Shaping a minibinder against a DUF2505 family protein

A phenylalanine on a loop is the landmark of this site on the target, a DUF2505 family protein from Actinomycetes. Around it lie a second loop and helical stretches that mix nonpolar side chains with lysines.

The target sequence, which may be one domain of the protein, is: MPQFTVQLNVNGPASAVWALLTDDAFLEDLYRNRLQYVQWSVTARRTAPEGDLIREVALIPPMNAPAPVRKLLGSGFRETEESRFDPQQLTWTWRRIPSTMADKITEEGRVRVEEAADGSSRLIAETTIECKVFGVGGLMESTAEKHSRHDWETLGEALGQRLAEGTS

The starting binder, 85 residues long, is: GDDDDDLGIELIGEEEIEDDGFRARIIAFADPDDDEVYVRIQFFDDDGDDFDFIIRVPFEDFDFDDDLSEEPLERFRRRRRRRRR

In silico complex, binder last:
């Protein structure tokens, strides 16, 4: 059960951070232009009766992985991300379903947004990555964790930069 | 005697992965002189181009919980003592 946590501190109120986490244009710019994803496209978006946002995204990540991992995933590797945003709890849950070896790979997580007393925000991102591929699961898990940490850290930077632009 | 340094890496486990348009065979070998497991990844494609990778996984990092029991390792250790010339 490989699980890890990334904490991001963002100079801005929780409501503003939350708005950006649910802003498709902001996220598309992040993934496509800063993270070099080949695809980040919202394929479904709806609001549930209780107010939660339900979103699906088609993803093609950059393949910055060791050669055996790239080959196992294949040149056509892609993912579908299913997300649920609970605006009352400021909690976002997600999972990604890979195009290959979906019965062996788990990638999912939960993000909560908290506001500190000074009006800044803290995001706590808990991620689970498990790969049950014989012999190489650990390599695939560590590769994915490294990229996931980078993606989260870049999100935190982008949030801070966008909020600073809004206050000038 | 006159035995070579060929200590024989033994198979300790294997798995085949098949998905739509994709086949791979993953084979783990134990190196009796190291504390590493060698993992060979063989890919089979329609073009006839073979892609083999060999990676080294520290023995303590090898994932026994998901894919490999201790039994193949015990058989390997017993067979190592019986290595003939």
């Amino acid at each position: 059960m490989p699980q890890f946590t990334v904490q991001l501190n963002v100079n801005g109120p929780a409501s503003a951070v939350w708005a950006l986490l649910t802003d498709d244009a902001f996220l598309e710019d992040l993934y496509r232009n800063r993270l070099q994803y080949v695809q980040w496209s919202v394929t479904a978006r709806r609001t549930a009766p209780e107010g939660d946002l339900i979103r699906e995204v088609a993803l093609i990540p950059p393949m910055n992985a060791p050669a055996p991992v790239r080959k196992l995933l294949g040149s056509g590797f892609r993912e579908t991300e299913e997300s649920r945003f609970d605006p009352q709890q400021l909690t976002w849950t997600w999972r990604r379903i890979p195009s290959t070896m979906a019965d062996k790979i788990t990638e999912e997580g939960r993000v909560r947004v908290e506001e500190a007393a000074d009006g800044s925000s803290r995001l706590i991102a808990e991620t689970t990555i498990e790969c049950k591929v014989f012999g190489v699961g650990g390599l695939m898990e560590s590769t994915a964790e490294k990229h996931s940490r980078h993606d989260w850290e870049t999100l935190g930077e982008a949030l801070g930069q966008r909020l600073a632009e809004g206050t000038s | 005697g006159d035995d070579d340094d060929d200590l024989g890496i033994e198979l300790i486990g294997e798995e085949e992965i098949e998905d739509d348009g994709f086949r791979a065979r993953i084979i783990a070998f134990a190196d009796p002189d190291d504390d590493e497991v060698y993992v060979r990844i063989q890919f089979f494609d329609d073009d006839g181009d073979d892609f083999d990778f060999i990676i080294r996984v520290p023995f303590e990092d090898f994932d026994f919980d998901d894919d490999l029991s201790e039994e193949p390792l015990e058989r390997f250790r017993r067979r190592r003592r019986r290595r003939r010339r």

All structures and outcomes here come from computation, so they are plausible predictions that no measurement has checked.

That phenylalanine is the target's F134. At the start, the binder meets it with E15, I26 and A28 from its strands and with F62, D67 and L68 from a loop. Elsewhere, binder residues F22, I41, F43, F51 and F53 cover the target's stretch from A67 to L72, while binder I17 and D19 reach the target's M101. Every mutation is made in the binder, and each mutant is built on and compared with the incumbent, the best design so far.

Is predicted binding tighter or looser after I27V? Neither, really. The isoleucine, on strand 2, only grazes the target's F134, and the smaller valine does the same. The missing methyl group seems to matter little, and the starting design remains the incumbent.

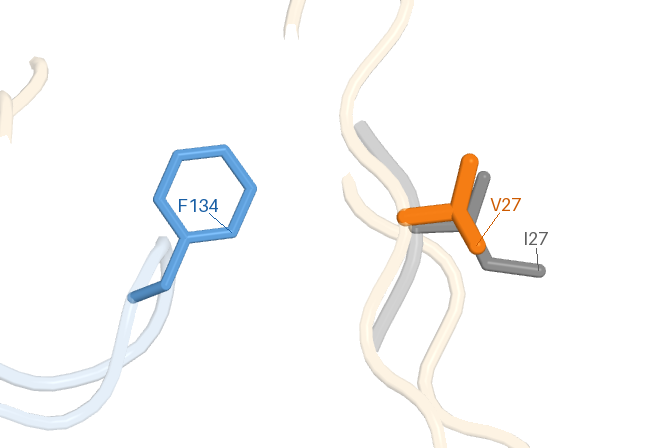
I27V beside the target's F134, with the old side chain in gray, the new one in orange and the target in blue. Throughout, dashed lines are the polar contacts of just the one model drawn; the discussion ignores those that don't recur across predictions.

Is the A28E, F43R mutant predicted to be a poorer binder than the incumbent? Yes, a poorer one. In the incumbent, A28 on strand 2 rests against the target's F134, and F43 on strand 3 lies on the target's K71 and L72. The mutant cannot be placed reliably, so its contacts are unknown. Both mutations put a charge where a nonpolar side chain packs, and either could be responsible.

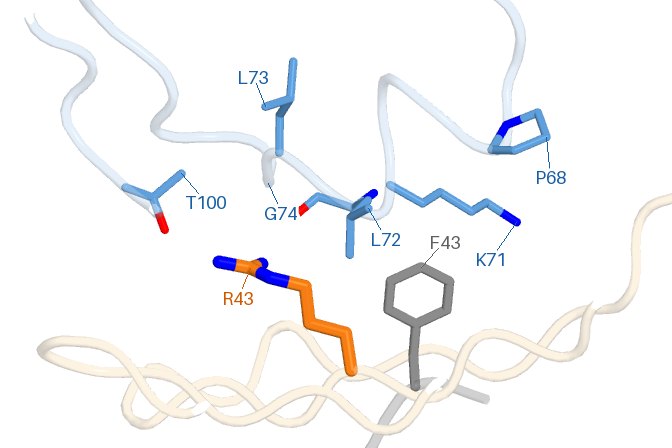
F43R with target residues P68, K71, L72, L73, G74 and T100.

Does F53L with D67N improve modelled binding, or is the pair a liability? It's a liability. Before the change, F53 on strand 4 covers the target's A67, P68 and K71, and the binder's loop residue D67 touches target F134. No dependable arrangement emerges afterwards. Leucine offers less surface than a ring and asparagine removes a charge, but their effects cannot be separated here.

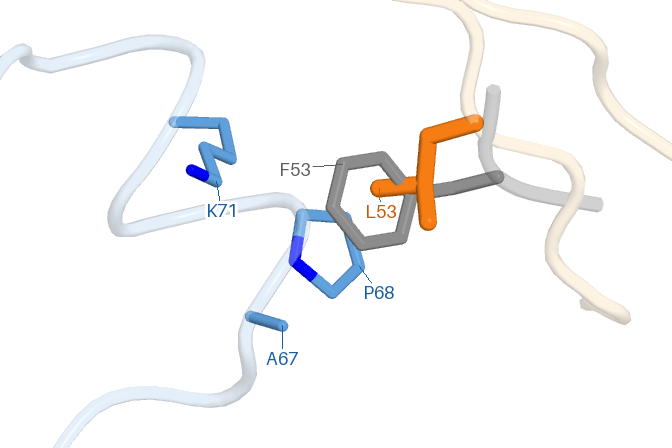
F53L with the target's A67, P68 and K71.

Should we expect tighter or looser binding after I17F and D67W? Looser. The incumbent's I17, on strand 1, fits against the target's M101 and V133, while its D67 borders target F134. Both replacements are bulky aromatics, so crowding is a reasonable guess, though the mutant's position is too uncertain to confirm it.

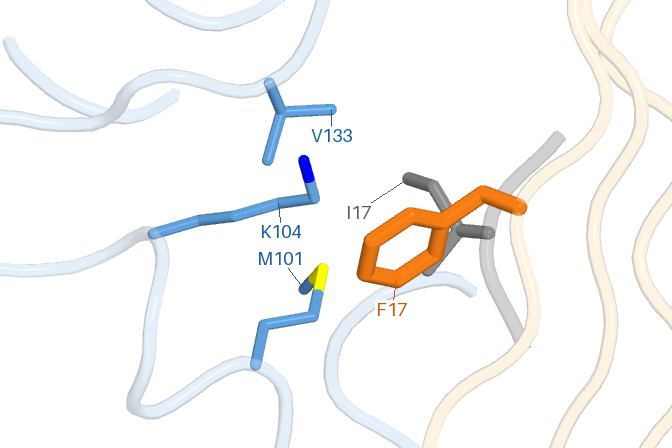
I17F laid onto the earlier design's pose, with the target's M101, K104 and V133.

Is the F22L, A28F mutant computed to bind more poorly than the incumbent? Yes, more poorly. Both positions are on strand 2, where F22 contacts the target's L72 and A28 the target's F134. The mutant has no trustworthy binding geometry. A ring may not fit where alanine does, or leucine may fall short of the target's helix.

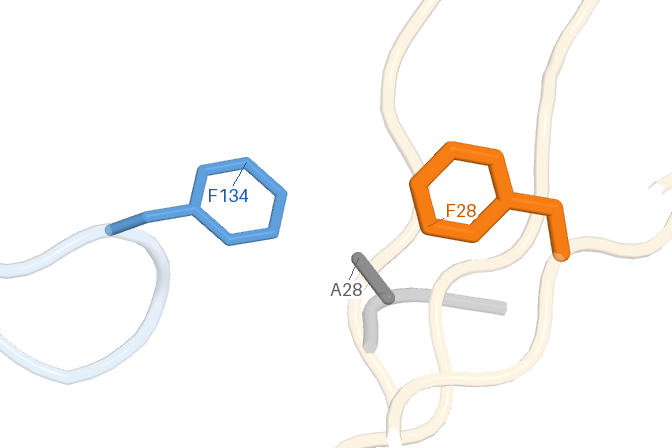
A28F laid onto the earlier design's pose, next to the target's F134.

Do A28W and F43E help predicted binding, or hurt it? They hurt it, and again the new contacts cannot be read. Tryptophan adds great bulk where alanine meets the target's F134, and glutamate replaces the ring lying on the target's K71 and L72. Each larger residue at binder position 28 has accompanied a loss, which suggests limited room, although none is tested alone.

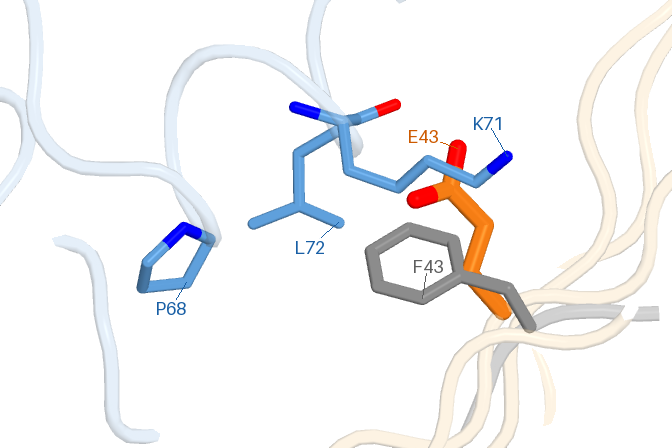
F43E laid onto the earlier design's pose, with the target's P68, K71 and L72.

Tighter or looser binding in the model after D19Q and F51E? Tighter. On strand 4, F51 simply leans on the target's K71, whereas glutamate keeps that contact and adds a salt bridge to the lysine. On strand 1, D19 hydrogen bonds to the backbone of target M101, whereas glutamine only brushes target T100 and M101. Binder F43 also gains target P68, and binder I17 eases off target V133. The charge pair is an appealing explanation, but it is not isolated. Both mutations pass into the new incumbent.

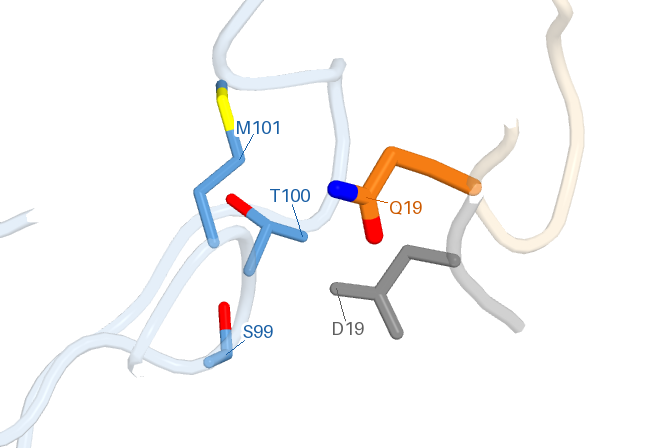
D19Q with the target's S99, T100 and M101.

Is the I17L, D61L mutant expected to be a poorer binder than the incumbent? No, a better one. The binder's loop residue D61 hardly reaches the target's G138, but leucine settles against target G138, L139 and S142. At binder position 17, faint contact with target L72 and V133 gives way to packing against target K104. Binder V57 also picks up target L139, while binder I41 loses target V136. Nonpolar cover for this helix plausibly helps, though either leucine could contribute. Both are carried forward.

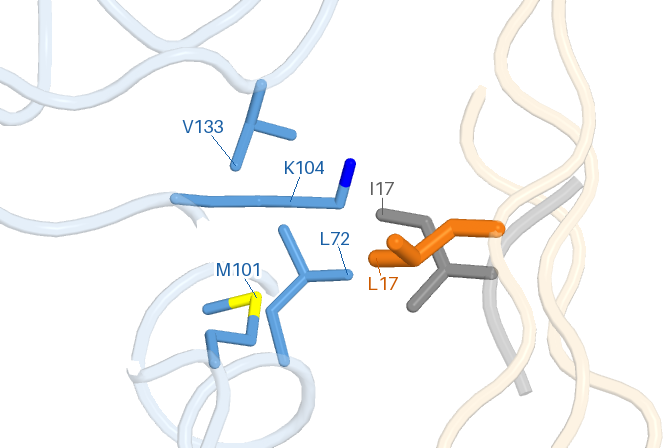
I17L with the target's L72, M101, K104 and V133.

Does E51Q with L68I improve predicted binding, or is it a liability? Neither; it's neutral. Glutamine still lies against the target's K71 but gives up the salt bridge, and binder loop position 68 has no lasting contact in either form. The bridge therefore looks dispensable in this setting. The incumbent stays.

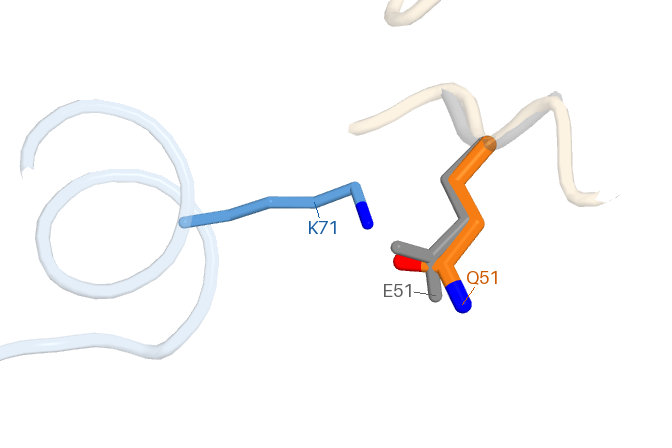
E51Q beside the target's K71.

Is computed binding tighter or looser after F43H and F53E? Much the same. Histidine retains the target's K71 and L72 but loses its P68, while glutamate retains target P68 and loses A67 and K71. Neither phenylalanine appears essential when the two are replaced this way, but the incumbent is unchanged.

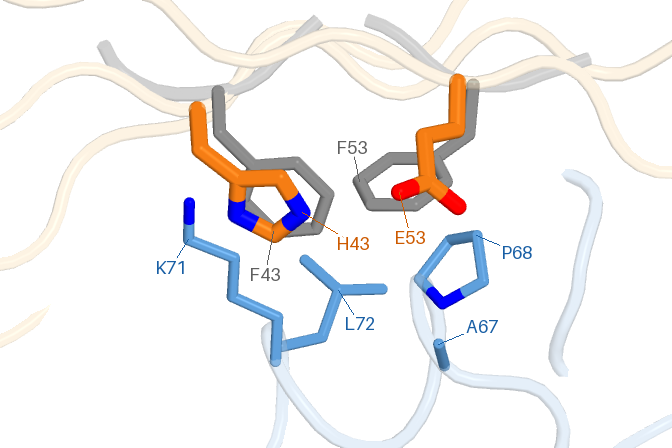
F43H and F53E with the target's A67, P68, K71 and L72.

Is the V57S, D63S mutant a poorer binder in the prediction? Yes, far poorer. V57 on strand 4 packs against the target's L139, and serine makes no stable contact. The binder's loop residue D63 skims target C131, F134, G135 and G138, whereas S63 just reaches target K146. The whole binder shifts, and its L61 comes off target L139 and S142. New contacts with target T100 and V136 do not compensate. Losing valine's nonpolar support is a likely cause, though D63S may share the blame.

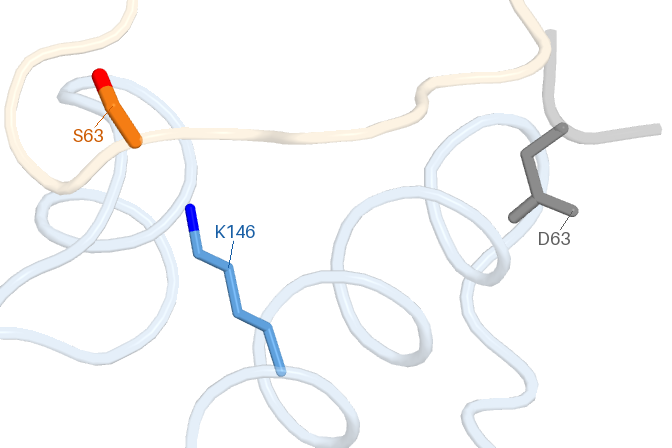
D63S near the target's K146, with the old binder laid onto the new pose.

Does F62Y improve modelled binding, or is it a liability? It improves it. In the binder's loop, phenylalanine touches the target's F134 and G135, and tyrosine keeps only G135. Nearby, however, binder D67 now packs against target F134 and hydrogen bonds to the backbone of target G135, while binder L61 loses target L139. The added hydroxyl may thus act indirectly, by changing how the loop sits. This mutant becomes the incumbent.

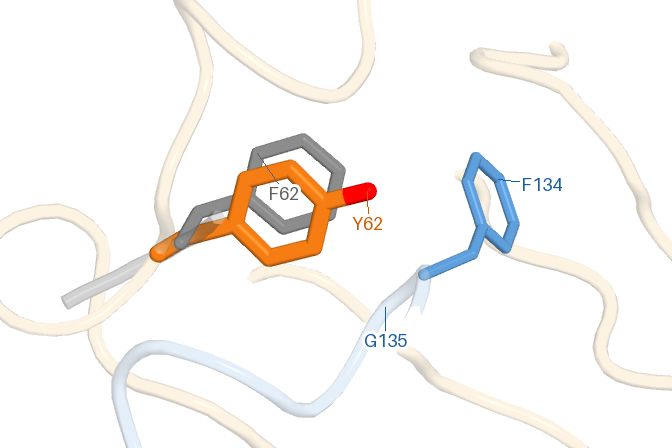
F62Y with the target's F134 and G135.

Tighter or looser predicted binding after F64P? Looser. Neither residue at this loop position holds onto the target, yet binder D67 loses its contacts with target F134 and G135, and binder I41 leaves target P68. Binder V39 and L68 gain contacts with target V136 and F134, respectively, without rescuing the design. Proline restricts the backbone and probably reshapes the loop, so a residue can matter without touching the target.

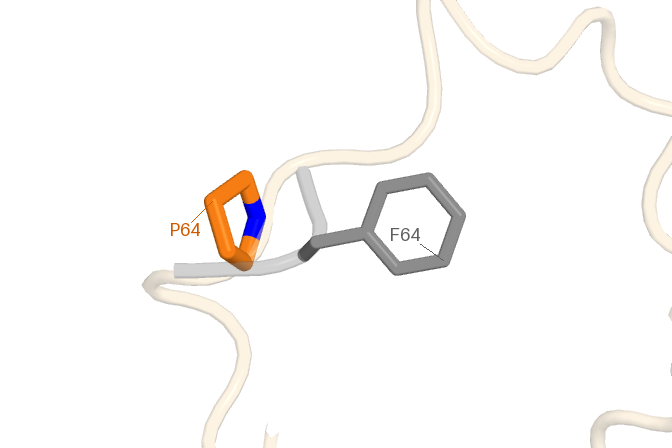
F64P, with no target residue near enough to be drawn.

Is the F29Y, D63K mutant predicted to be poorer than the incumbent? No, it is an equivalent binder. Position 29, on strand 2, stays out of regular contact. Binder D63 sits near the like charge of target E141, and lysine turns this into a salt bridge, also touching target G138 and hydrogen bonding to the backbone of target C131. Meanwhile binder D67 lets go of target F134 and G135, so gains and losses may cancel. Neither mutation is kept.

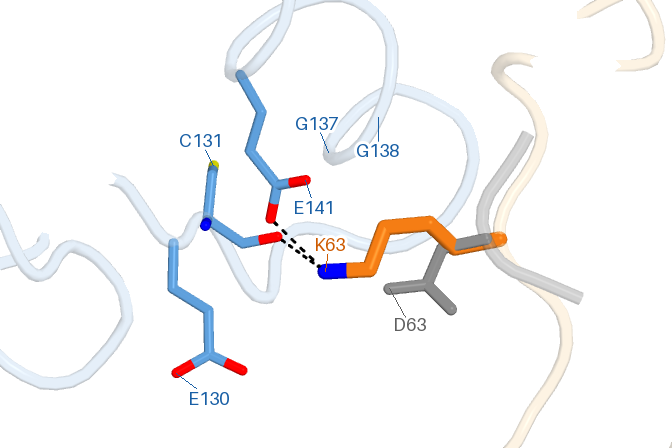
D63K with the target's E130, C131, G137, G138 and E141.

Do I12L and Y62F improve computed binding, or weaken it? Neither; the pair is neutral. Position 12 on strand 1 has no persistent contact, and either ring at 62 rests on the target's G135. Binder V39 gains target V136, and binder L61 regains target L139. The contacts do not clearly explain why undoing F62Y costs nothing here, which casts some doubt on the hydroxyl's importance. The incumbent keeps its tyrosine.

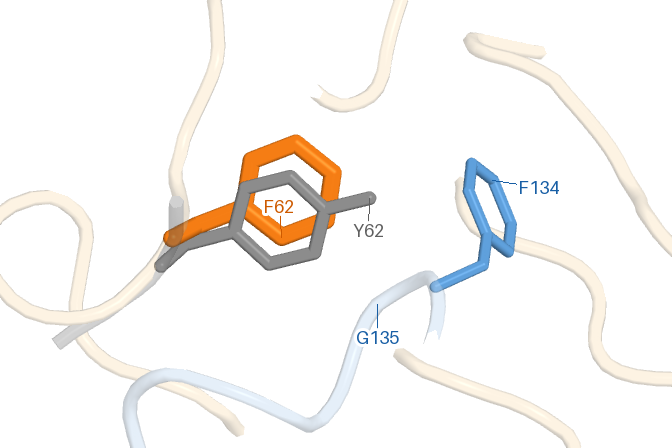
Y62F with the target's F134 and G135.

Is binding expected to be tighter or looser after F53E and D67N? Looser. Glutamate touches the target's P68 as phenylalanine does, and asparagine preserves aspartate's contacts with target F134 and G135. Elsewhere, some packing is lost at target P68 and K71 and gained at target V136 and L139, leaving the cause unclear. F53E is tolerated alongside F43H, whereas both mutants carrying D67N fare worse, which points suspicion at the asparagine without proving it.

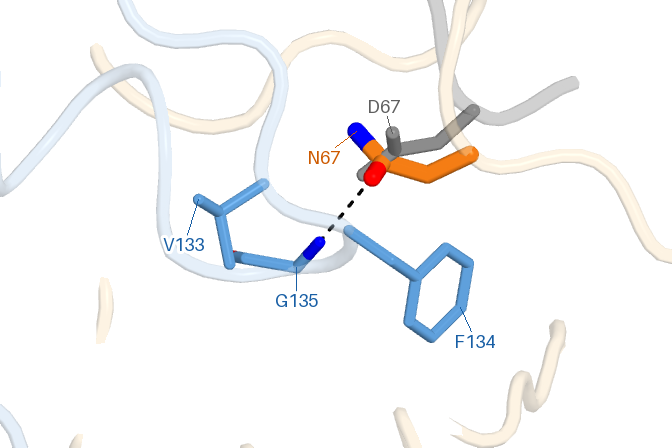
D67N with the target's V133, F134 and G135.

Is the E15G, F53M mutant modelled as a poorer binder than the incumbent? Yes, a poorer one. E15 on strand 1 lays its side chain against the target's F134, which glycine can scarcely reach. Methionine keeps target P68 and adds target A67, but binder I41 and F43 lose that proline, and binder D67 stops packing on target F134. New contacts from binder V39 and I55 do not offset this. Uncovering the target's ring, or making a strand more flexible with glycine, could explain the loss, although methionine is not cleared.

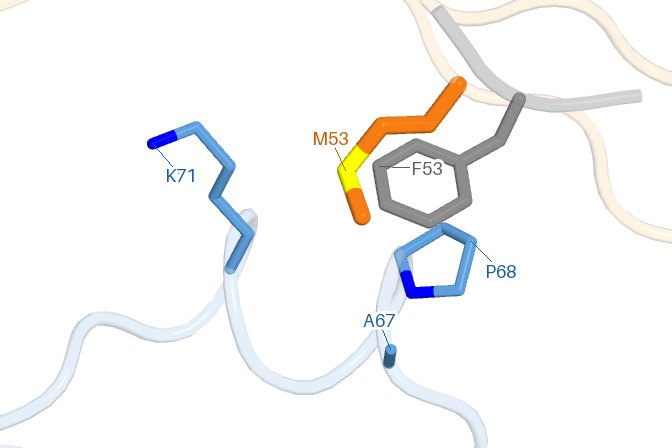
F53M with the target's A67, P68 and K71.

Does I26L with F43K improve predicted binding, or is it a liability? It improves it. On strand 2, leucine keeps isoleucine's contact with the target's F134 but drops target L72. On strand 3, the ring that covers target P68, K71 and L72 becomes a lysine hydrogen bonded to the backbone of K71 and L72. Carbonyls near a helix end often lack partners, which may suit an amino group. Binder Q19 gains hydrogen bonds to the target's M101 backbone and D103, and binder V39 gains target V136, while binder F22, I41 and E51 each lose some packing. The mutations share the credit, and both are kept.

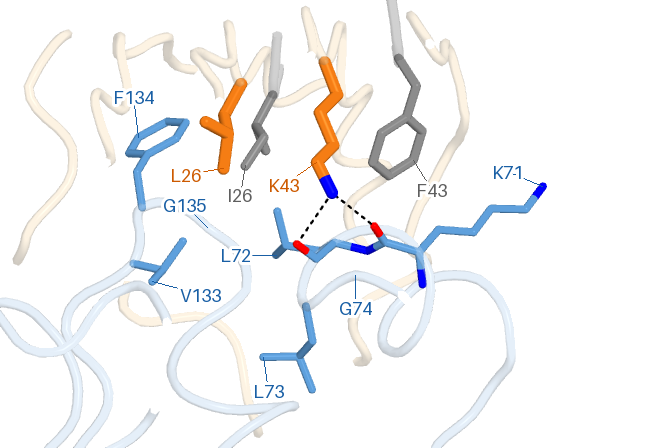
F43K and I26L with the target's K71, L72, L73, G74, V133, F134 and G135.

This mutant is the best design overall and is predicted to bind far better than the start. It carries I17L, D19Q, I26L, F43K, F51E, D61L and F62Y.

Its sequence is: GDDDDDLGIELIGEEELEQDGFRARLIAFADPDDDEVYVRIQKFDDDGDDEDFIIRVPFELYDFDDDLSEEPLERFRRRRRRRRR

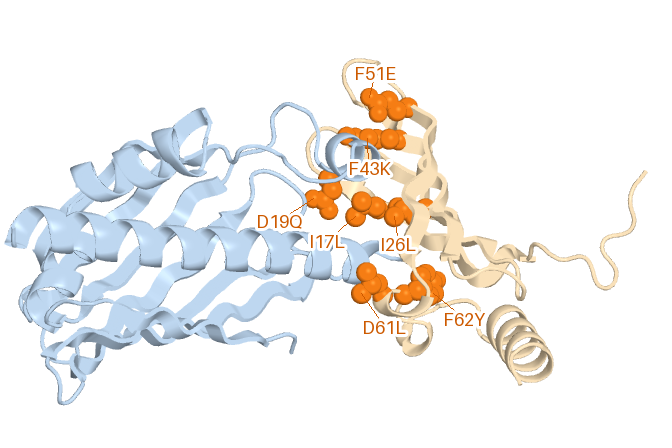
The whole final complex, with the target in pale blue, the binder in pale orange and side chains that differ from the start as orange spheres.

The predictions favor a binder that surrounds the target's F134 with a long side chain at 15, a leucine at 26 and a small alanine at 28. They favor aliphatic residues at binder positions 39, 41, 55, 57 and 61, which together cover the target's helical surface around L72, V136 and L139, and an aromatic ring at 62 over target G135. At the target's M101 loop, the preferred binder pairs a nonpolar L17 with a hydrogen-bonding Q19. By the target's K71 and L72, it offers K43 to the backbone and keeps F53 for packing, although that ring is replaceable in one setting.

The predictions disfavor bulk or charge at binder position 28, glycine at 15, an aromatic at 17, replacement of D67 and especially serines at 57 and 63, all judged from paired mutations. Proline at 64 is unfavorable on its own. Charge at 43 is no general recipe, since arginine and glutamate there appear only in poorer mutants, and salt bridges to the target's K71 or E141 do not reliably bring better predicted binding.